Replacements in a minibinder against an Actinomycetota protein

The target is an unannotated protein from Actinomycetota, and its sequence may represent just one domain: MRAVGIDLGSKRIGVSTSDASGTLASPHSVIQRGGARSADHDAIKLVVDEYEAEVVVVGLPVSMNGQMLQAAQLVLTEVDQISQVVGVPVVTFDERKSTVTADHLLMQNELNAHERRKIIDKVAAAVILQGWLDRRKEQMAQGQTQ

Its site combines a largely nonpolar helical surface with neighboring strands, loops and charged side chains. The starting binder is a helical design of 92 residues: SLEERMLRETISLLIIIARKIFGAMGGNKEAEDELQEIANEDIKDSKIKINKLASLIIKYGGLTIDQILELASYRLDEDTFNLAAKTIKEGQ

Structure prediction before any mutation:
Amino acid sequence: MRAVGIDLGSKRIGVSTSDASGTLASPHSVIQRGGARSADHDAIKLVVDEYEAEVVVVGLPVSMNGQMLQAAQLVLTEVDQISQVVGVPVVTFDERKSTVTADHLLMQNELNAHERRKIIDKVAAAVILQGWLDRRKEQMAQGQTQ
Amino acid sequence: SLEERMLRETISLLIIIARKIFGAMGGNKEAEDELQEIANEDIKDSKIKINKLASLIIKYGGLTIDQILELASYRLDEDTFNLAAKTIKEGQ
């Protein structure tokens, strides 16, 4: 299964892709948010179309006790908008957010921030997608394809 | 034990993170070979293995401890994350 993984950040969107077998997630790109969500979502669609992806997986930040974060509600709203554009199913994956944030990191290394940040963002999207792929393989091995 | 399970989960995730970082940087055979060596080592102390992996990511990936922990926060629950953060900060 070819999949696209998405990490919806406030300033940047991390993008990852899977191999055709749905085994390995790879960092792909970063979309810089330009203020218009339609342009951001068109950029996602271009990756989906070019990769012939069958599903889009979006990270959903929930609390450690399973309670919905305020950020998760914003993500769900944007997931609905992306679903209207990309032409394939869009699913969410629980990323179990901790207390560390990207804002803390920006204070420490501004000279390398842009180049390093792009790597971190697309790696984060690949980490999210890899988690979803691994859980899907476990469910298929148990006969629970969802 | 619960602590050992959390440490082993952290090890598995740091290996994944290291591979994704090195791949995103265009590949680095020396880094990937050293990662495989650490992954294959029969190290009894999970905290030592975690710190070898963190040091590898710092050395070849150029990430700070906080950046490693940011990536880990996407997959580790709060208790496992706090143990990982303590383990890395004390060992670095």
């Amino acid at each position: 299964m070819r999949a696209v993984g998405i990490d919806l950040g406030s300033k940047r969107i991390g993008v990852s892709t899977s191999d055709a077998s749905g085994t390995l997630a790879s960092p792909h790109s970063v979309i810089q948010r330009g203020g218009a969500r339609s342009a951001d979502h068109d950029a996602i669609k271009l990756v989906v179309d070019e990769y012939e992806a069958e599903v889009v997986v979006v990270g959903l930040p929930v609390s450690m006790n399973g309670q919905m974060l305020q950020a998760a509600q914003l993500v769900l709203t944007e997931v609905d908008q992306i679903s209207q554009v990309v032409g394939v199913p869009v699913v969410t994956f629980d990323e179990r957010k901790s207390t560390v944030t990207a804002d803390h990191l920006l204070m420490q290394n501004e000279l390398n921030a842009h180049e390093r940040r792009k790597i971190i963002d697309k790696v984060a999207a690949a980490v999210i997608l890899q988690g979803w792929l691994d859980r899907r393989k476990e469910q298929m091995a148990q006969g629970q394809t969802q | 034990s619960l602590e050992e399970r959390m440490l082993r989960e952290t090890i598995s995730l740091l290996i994944i993170i290291a591979r994704k970082i090195f791949g995103a940087m265009g590949g680095n055979k020396e880094a990937e070979d050293e990662l495989q060596e650490i992954a294959n080592e029969d190290i009894k102390d999970s905290k030592i293995k975690i710190n070898k992996l963190a040091s590898l990511i710092i050395k070849y990936g150029g990430l700070t401890i906080d950046q490693i922990l940011e990536l880990a926060s996407y997959r580790l629950d709060e208790d496992t994350f706090n143990l990982a953060a303590k383990t890395i900060k004390e060992g670095q």

Binder helix 1 lies against target P27 and V123, while helix 4 runs across target I120, V123, A124 and V127, with the target's R116 and R117 to one side. All structures and changes in binding described here are computed, not measured. Each round makes replacements in the parent sequence, meaning the best binder so far.

Round 1 changes K to N at position 20 and G to Q at position 23, both in helix 1. Binder K20 hydrogen-bonds to target Q130 and the A25 backbone and touches P27, V123 and A126, while binder G23 has no steady partner. The takeaway for this pair is that predicted binding improves, and both are carried forward. The asparagine keeps target P27, V123 and A126, and the glutamine rests on P27 and hydrogen-bonds to S26. That added reach may outweigh the lysine's lost bonds, though neither replacement is tested alone.

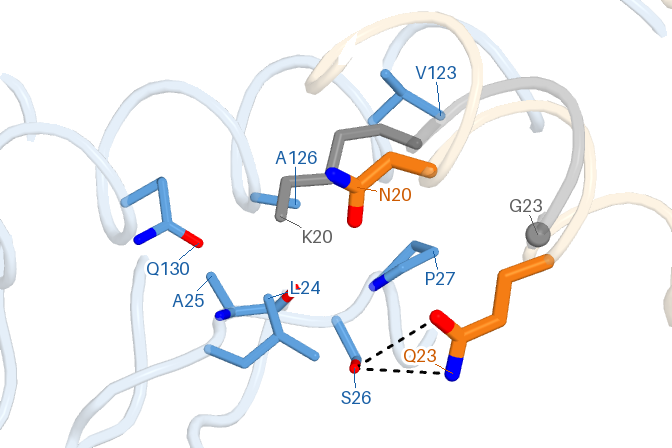
K to N at position 20 and G to Q at position 23 near target S26, P27 and V123, with old side chains gray, new ones orange and target residues blue. These views use one predicted model apiece and draw its polar contacts as dashes; a bond that most other predictions lack is treated as absent in the text.

Round 2 changes N to M at position 20 and Q to E at position 67, in helix 4. The asparagine touches target P27, V123 and A126, and the glutamine touches target I120. With these introduced, the computed verdict is improvement, and the variant becomes the parent sequence. Methionine extends to target A25, V127 and Q130, and glutamate adds a salt bridge to target R116. Broader nonpolar coverage or the charge pairing could be responsible, even as binder I16 and Q23 lose their contacts.

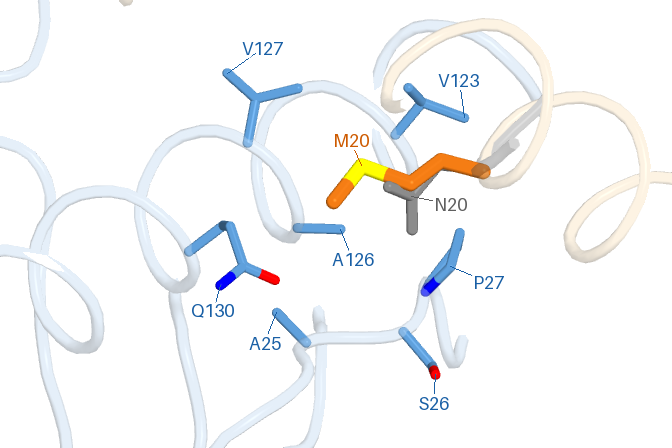
N to M at position 20, near target P27, V123, V127 and Q130.

Round 3 changes I to M at position 21, E to K at position 70 and D to A at position 77. Binder I21 touches target V123, binder E70 forms a salt bridge with target R117, and binder D77 grazes target K97 and S98. This variant's predicted affinity sinks below the parent's. Methionine adds target I119 and alanine brushes R96, while lysine meets target L106 with no salt bridge. Reversing a charge beside an arginine is a plausible cost.

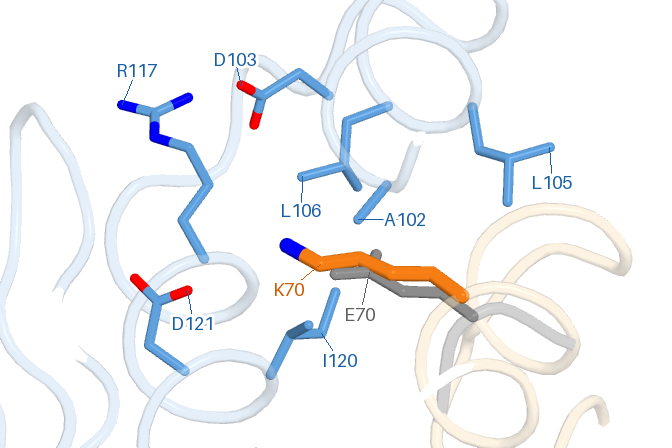
E to K at position 70, near target L105, L106 and R117.

Round 4 changes A to M at position 24 and E to Y at position 78, in helix 5. The alanine sits against target P27, I119 and K122; the glutamate touches target S98 and hydrogen-bonds to the T99 backbone. Swapping these in is expected to leave a weaker binder. Methionine finds no new partners, and tyrosine turns to target M64. Although binder Y74 gains hydrogen bonds, binder I21, M25 and F81 lose contacts, suggesting that the added bulk disturbs the fit.

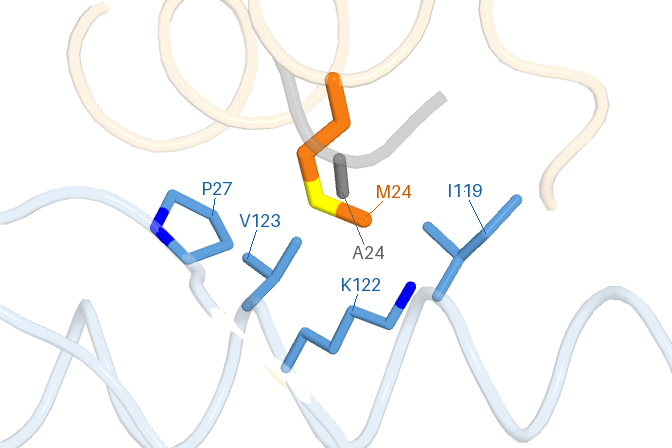
A to M at position 24, near target P27, I119 and K122.

Round 5 changes D to Y at position 66 and S to R at position 73, both in helix 4. The aspartate touches target L105, and the serine hydrogen-bonds to target R96 and, through its backbone, to K97 and S98. Here the takeaway is that modelled binding holds steady, so the parent stays. Tyrosine adds target Q108, while arginine lies along target V100 and T101 and bonds to the V100 backbone. One set of interactions seems to be traded for another of similar worth.

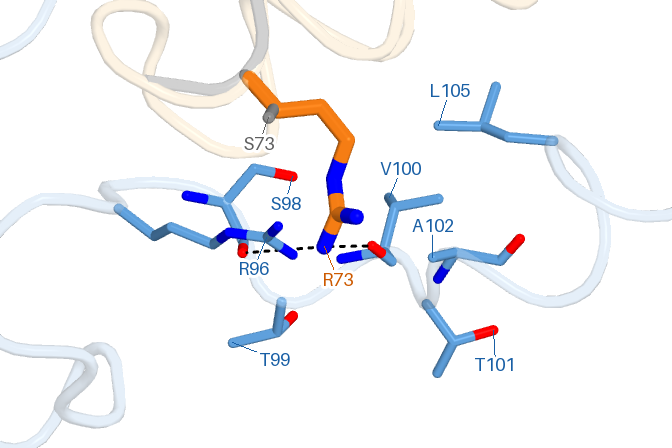
S to R at position 73, near target R96, S98, V100 and T101.

Round 6 changes I to V at position 21, M to I at position 25 and E to S at position 67. The old residues touch target V123, I119 and I120 respectively, and the glutamate also pairs with target R116. The predicted verdict for binding is improvement, and all three enter the parent sequence. The nonpolar contacts persist and the salt bridge goes. Binder G62 gains a backbone hydrogen bond to target R116, binder L63 shifts from target I120 to R116, and binder Q23 returns to target P27. More compact side chains may let the neighboring loop settle against the arginine.

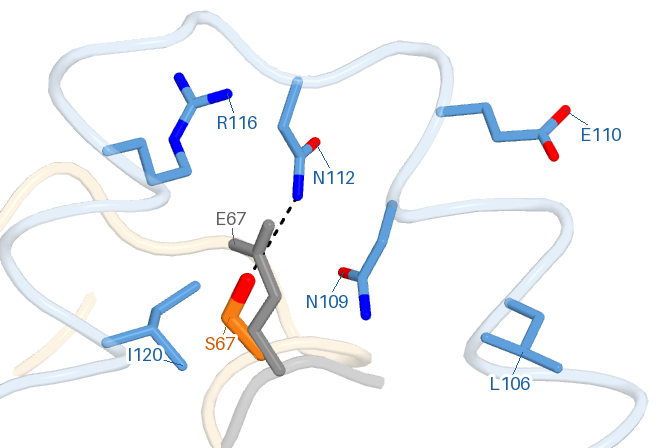
E to S at position 67, near target R116 and I120.

Round 7 changes R to E at position 19, in helix 1, and F to L at position 81, in helix 5. The arginine hydrogen-bonds to the backbone of target A25, and the phenylalanine rests on target S98. The variant's computed affinity falls far below the parent's. No reliable bound arrangement emerges, so its contacts are unknown. Glutamate cannot donate a hydrogen bond as arginine does, which may matter, as may the loss of the aromatic ring.

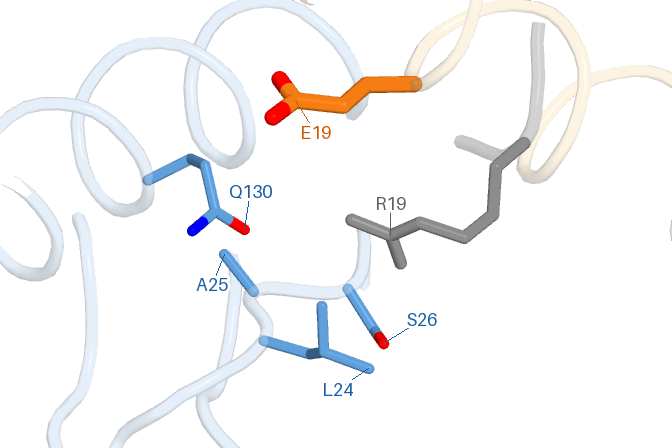
R to E at position 19, overlaid on the parent's pose near target A25 and S26.

Round 8 changes R to F at position 19, I to L at position 25 and L to Q at position 63. In the parent, these residues meet the target's A25 backbone, I119 and R116 respectively. Swapping in this set is predicted to leave a much weaker binder, and its placement on the target is uncertain. Phenylalanine also lacks a side-chain hydrogen-bond donor, offering a possible shared explanation with round 7, but the newly polar loop residue could contribute too.

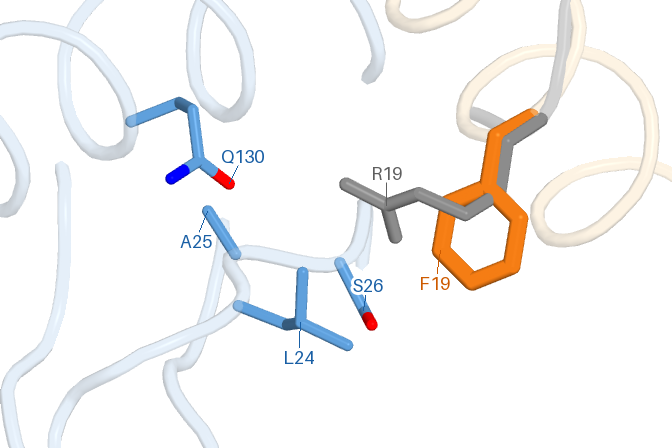
R to F at position 19, overlaid on the parent's pose near target L24, A25 and Q130.

Round 9 changes M to N at position 20, Q to I at position 23 and S to E at position 67. The methionine spans the patch around target P27 and V127, the glutamine engages target S26 and P27, and the serine touches target I120. The takeaway is that predicted binding stays about level, and the parent is retained. Position 20 covers less surface and position 23 keeps only target P27. The salt bridge to target R116 returns as binder G62 loses its bond there. New contacts from binder I16, L63 and Y74 may help offset the losses.

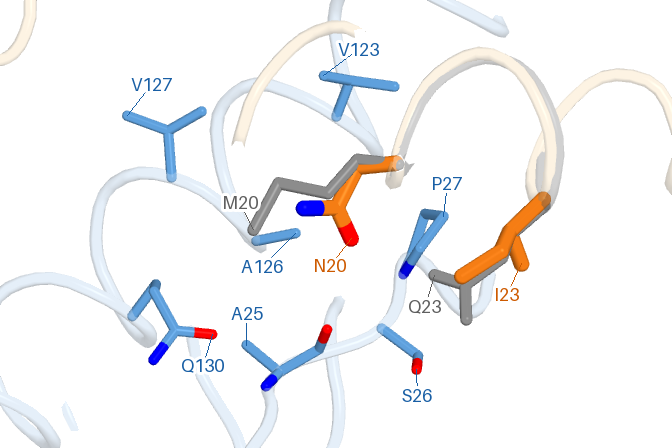
M to N at position 20 and Q to I at position 23, near target S26, P27 and V123.

Round 10 changes L to V at position 69, L to A at position 71 and L to V at position 76. Binder L71 nestles against target I120, V123 and A124, whereas binder L69 has no steady partner and binder L76 only skims target R96. With these introduced, the computed verdict is severe impairment. The complex cannot be modelled with confidence. Alanine is probably too short to cover the nonpolar patch, although the valines could also unsettle the binder's fold.

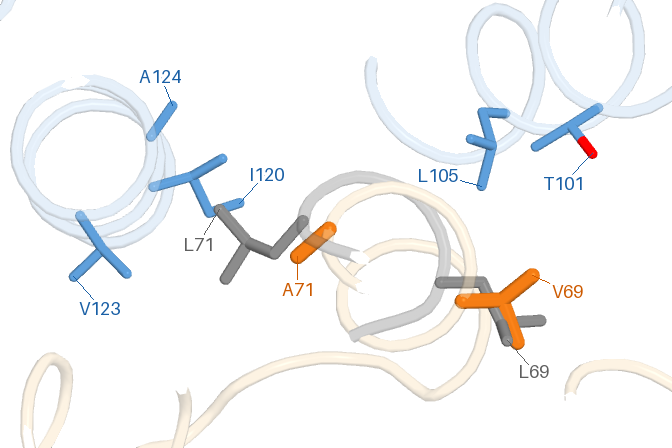
L to A at position 71 and L to V at position 69, overlaid on the parent's pose near target I120, V123 and A124.

Round 11 changes L to F at position 69 and R to E at position 75, both in helix 4. The leucine makes no lasting target contact, while the arginine lies against target F93 and V127. This variant's predicted affinity drops far below the parent's, with no dependable bound structure. Arginine's long chain and flat cationic tip suit an aromatic neighbor, and glutamate may substitute poorly. The larger residue at position 69 might also strain the binder.

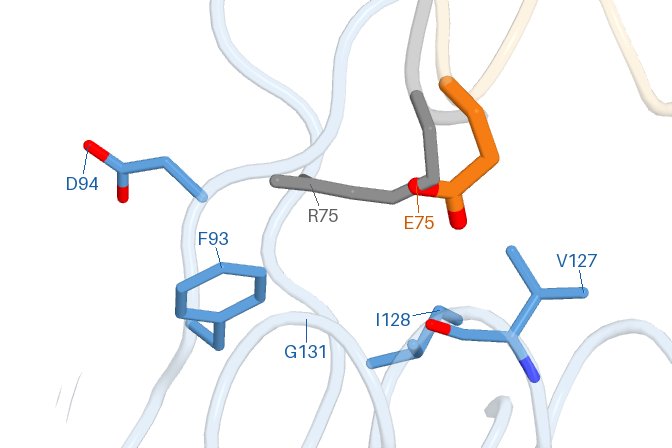
R to E at position 75, overlaid on the parent's pose near target F93, D94 and V127.

Round 12 changes L to S at position 63, L to F at position 71 and F to I at position 81. The old residues touch target R116, the I120, V123 and A124 patch, and S98 respectively. Swapping these in is expected to leave a far weaker binder. Its position on the target is unresolved. A rigid ring may fit badly where leucine sits, but the other replacements also remove bulk from contacting positions.

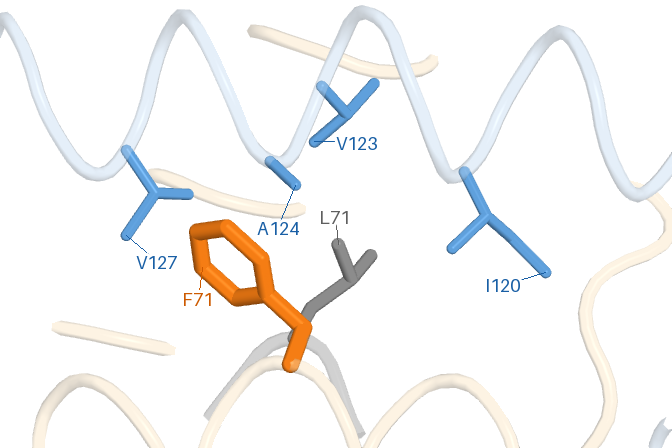
L to F at position 71, overlaid on the parent's pose near target I120, V123 and A124.

Round 13 changes Q to M at position 23, G to K at position 62 and R to Y at position 75. The glutamine hydrogen-bonds to target S26, the glycine backbone bonds to target R116, and the arginine touches target F93 and V127. The takeaway is that modelled binding deteriorates sharply. No trustworthy contacts can be read. Lysine would bring positive charge near target R116, and tyrosine may not reproduce the arginine's fit.

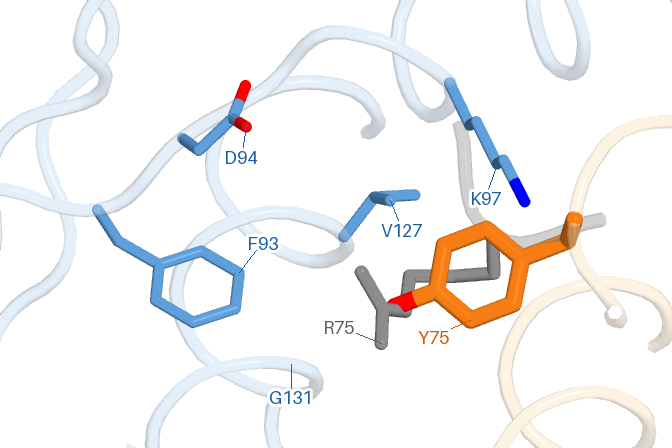
R to Y at position 75, near target F93, D94 and V127.

Round 14 changes M to R at position 20 and A to Y at position 24. The methionine covers the patch including target P27, V123 and V127, and the alanine abuts target P27 and K122. For this pair, the predicted verdict is severe impairment, and no convincing complex results. A charge on a mostly nonpolar surface and a large ring in a close-fitting spot are both possible causes.

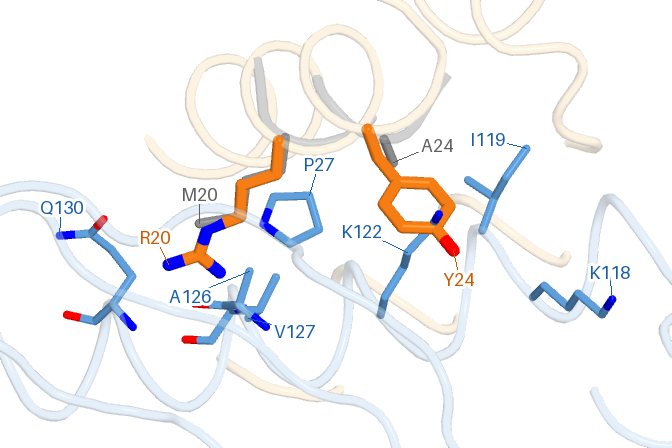
M to R at position 20 and A to Y at position 24, overlaid on the parent's pose near target P27, K122 and V127.

Round 15 changes I to F at position 16, M to L at position 20 and L to P at position 71. The isoleucine has no steady partner, the methionine reaches from target A25 across to Q130, and the leucine covers target I120, V123 and A124. The variant's computed affinity sinks far below the parent's. Phenylalanine picks up target V127 and Q130, but position 20 covers less, proline keeps only target V123, and binder R19 and D66 lose hydrogen bonds. Proline tends to break helices, so distortion of helix 4 is a likely contributor.

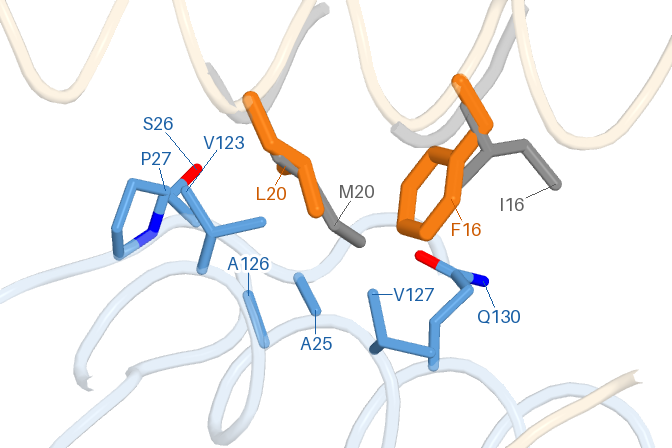
M to L at position 20 and I to F at position 16, near target P27, V127 and Q130.

Round 16 changes V to R at position 21 and R to Q at position 75. The valine touches target V123, and the arginine touches target F93 and V127. Swapping in both is predicted to leave a much weaker binder, with no well-defined way of sitting on the target. The pair puts a long charged side chain at a nonpolar contact and shortens the one beside target F93, and either could be costly.

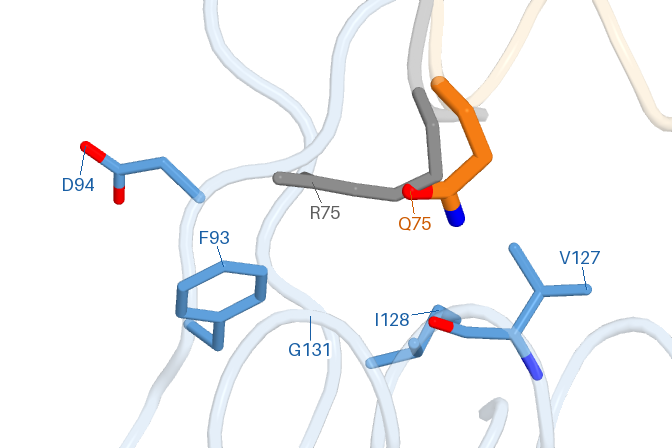
R to Q at position 75, overlaid on the parent's pose near target F93 and V127.

Round 17 changes M to F at position 20 and G to W at position 62. The methionine occupies its broad patch around target P27, and the glycine backbone bonds to target R116. The takeaway here is that predicted binding deteriorates. Both new residues keep the old partners, so their own contacts do not explain the result. Binder R19 loses its bond to the target A25 backbone, perhaps reflecting a shift to accommodate the rings.

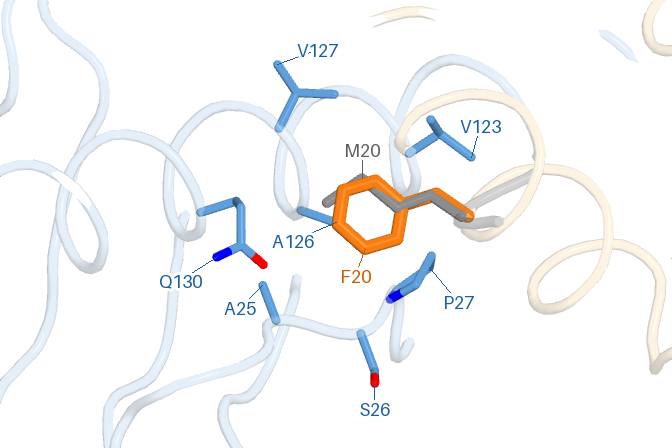
M to F at position 20, near target A25, P27 and V123.

Round 18 changes Q to S at position 23 and K to F at position 89, in helix 5. The glutamine bonds to target S26 and rests on P27, while the lysine just brushes target H104. With these introduced, the computed verdict is impairment. Serine scarcely reaches target P27, and phenylalanine finds no steady partner. Binder M20 also loses target A25, and binder D66 its bond to target H104. Serine may simply be too short to engage the strand.

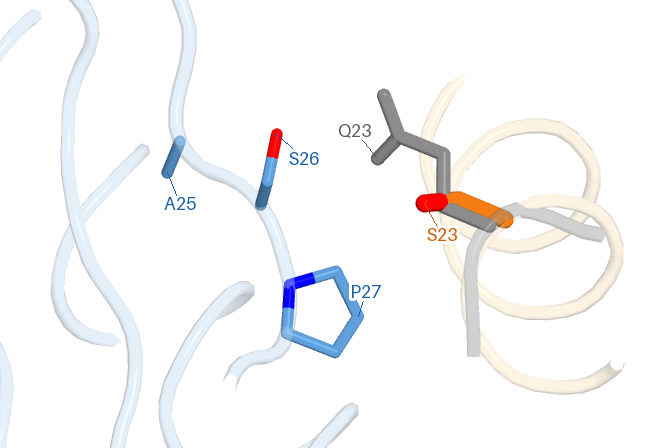
Q to S at position 23, near target A25, S26 and P27.

The best design overall is the round 6 variant, which is predicted to bind far better than the start: SLEERMLRETISLLIIIARMVFQAIGGNKEAEDELQEIANEDIKDSKIKINKLASLIIKYGGLTIDSILELASYRLDEDTFNLAAKTIKEGQ

Its net replacements are K to M at position 20, I to V at position 21, G to Q at position 23, M to I at position 25 and Q to S at position 67. Its interface is modelled with confidence.

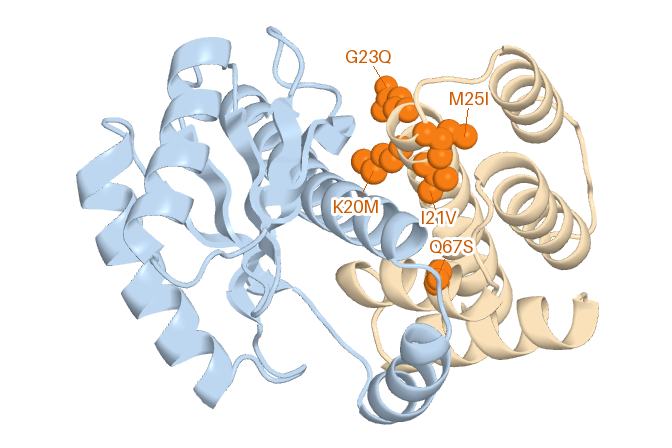
The whole final complex, with the target pale blue, the binder pale orange and side chains that differ from the start as orange spheres.

The predictions favor a closely fitted nonpolar center with polar contacts around it, although every round combines replacements and single-position preferences remain inferences. On binder helix 1, they favor flexible methionine at position 20 over target P27, V123 and V127, with compact nonpolar residues at positions 21, 24 and 25. Asparagine at position 20 keeps pace in one combination. Arginine at position 19 and glutamine at position 23 supply hydrogen bonds to the target strand at A25 and S26.

On helix 4, the predictions favor leucine at position 71 against target I120, V123 and A124, arginine at position 75 beside target F93, and glutamate at position 70 opposite target R117. Binder Y74 bonds to target D7 but is never varied. Serine at position 67 goes with binder G62 and L63 engaging target R116, so a salt bridge there appears optional. The changes to avoid, on these predictions, are charge reversal at positions 19, 70 or 75, bulky residues at positions 24 or 62, arginine at positions 20 or 21, and a tiny, aromatic or helix-breaking residue at position 71.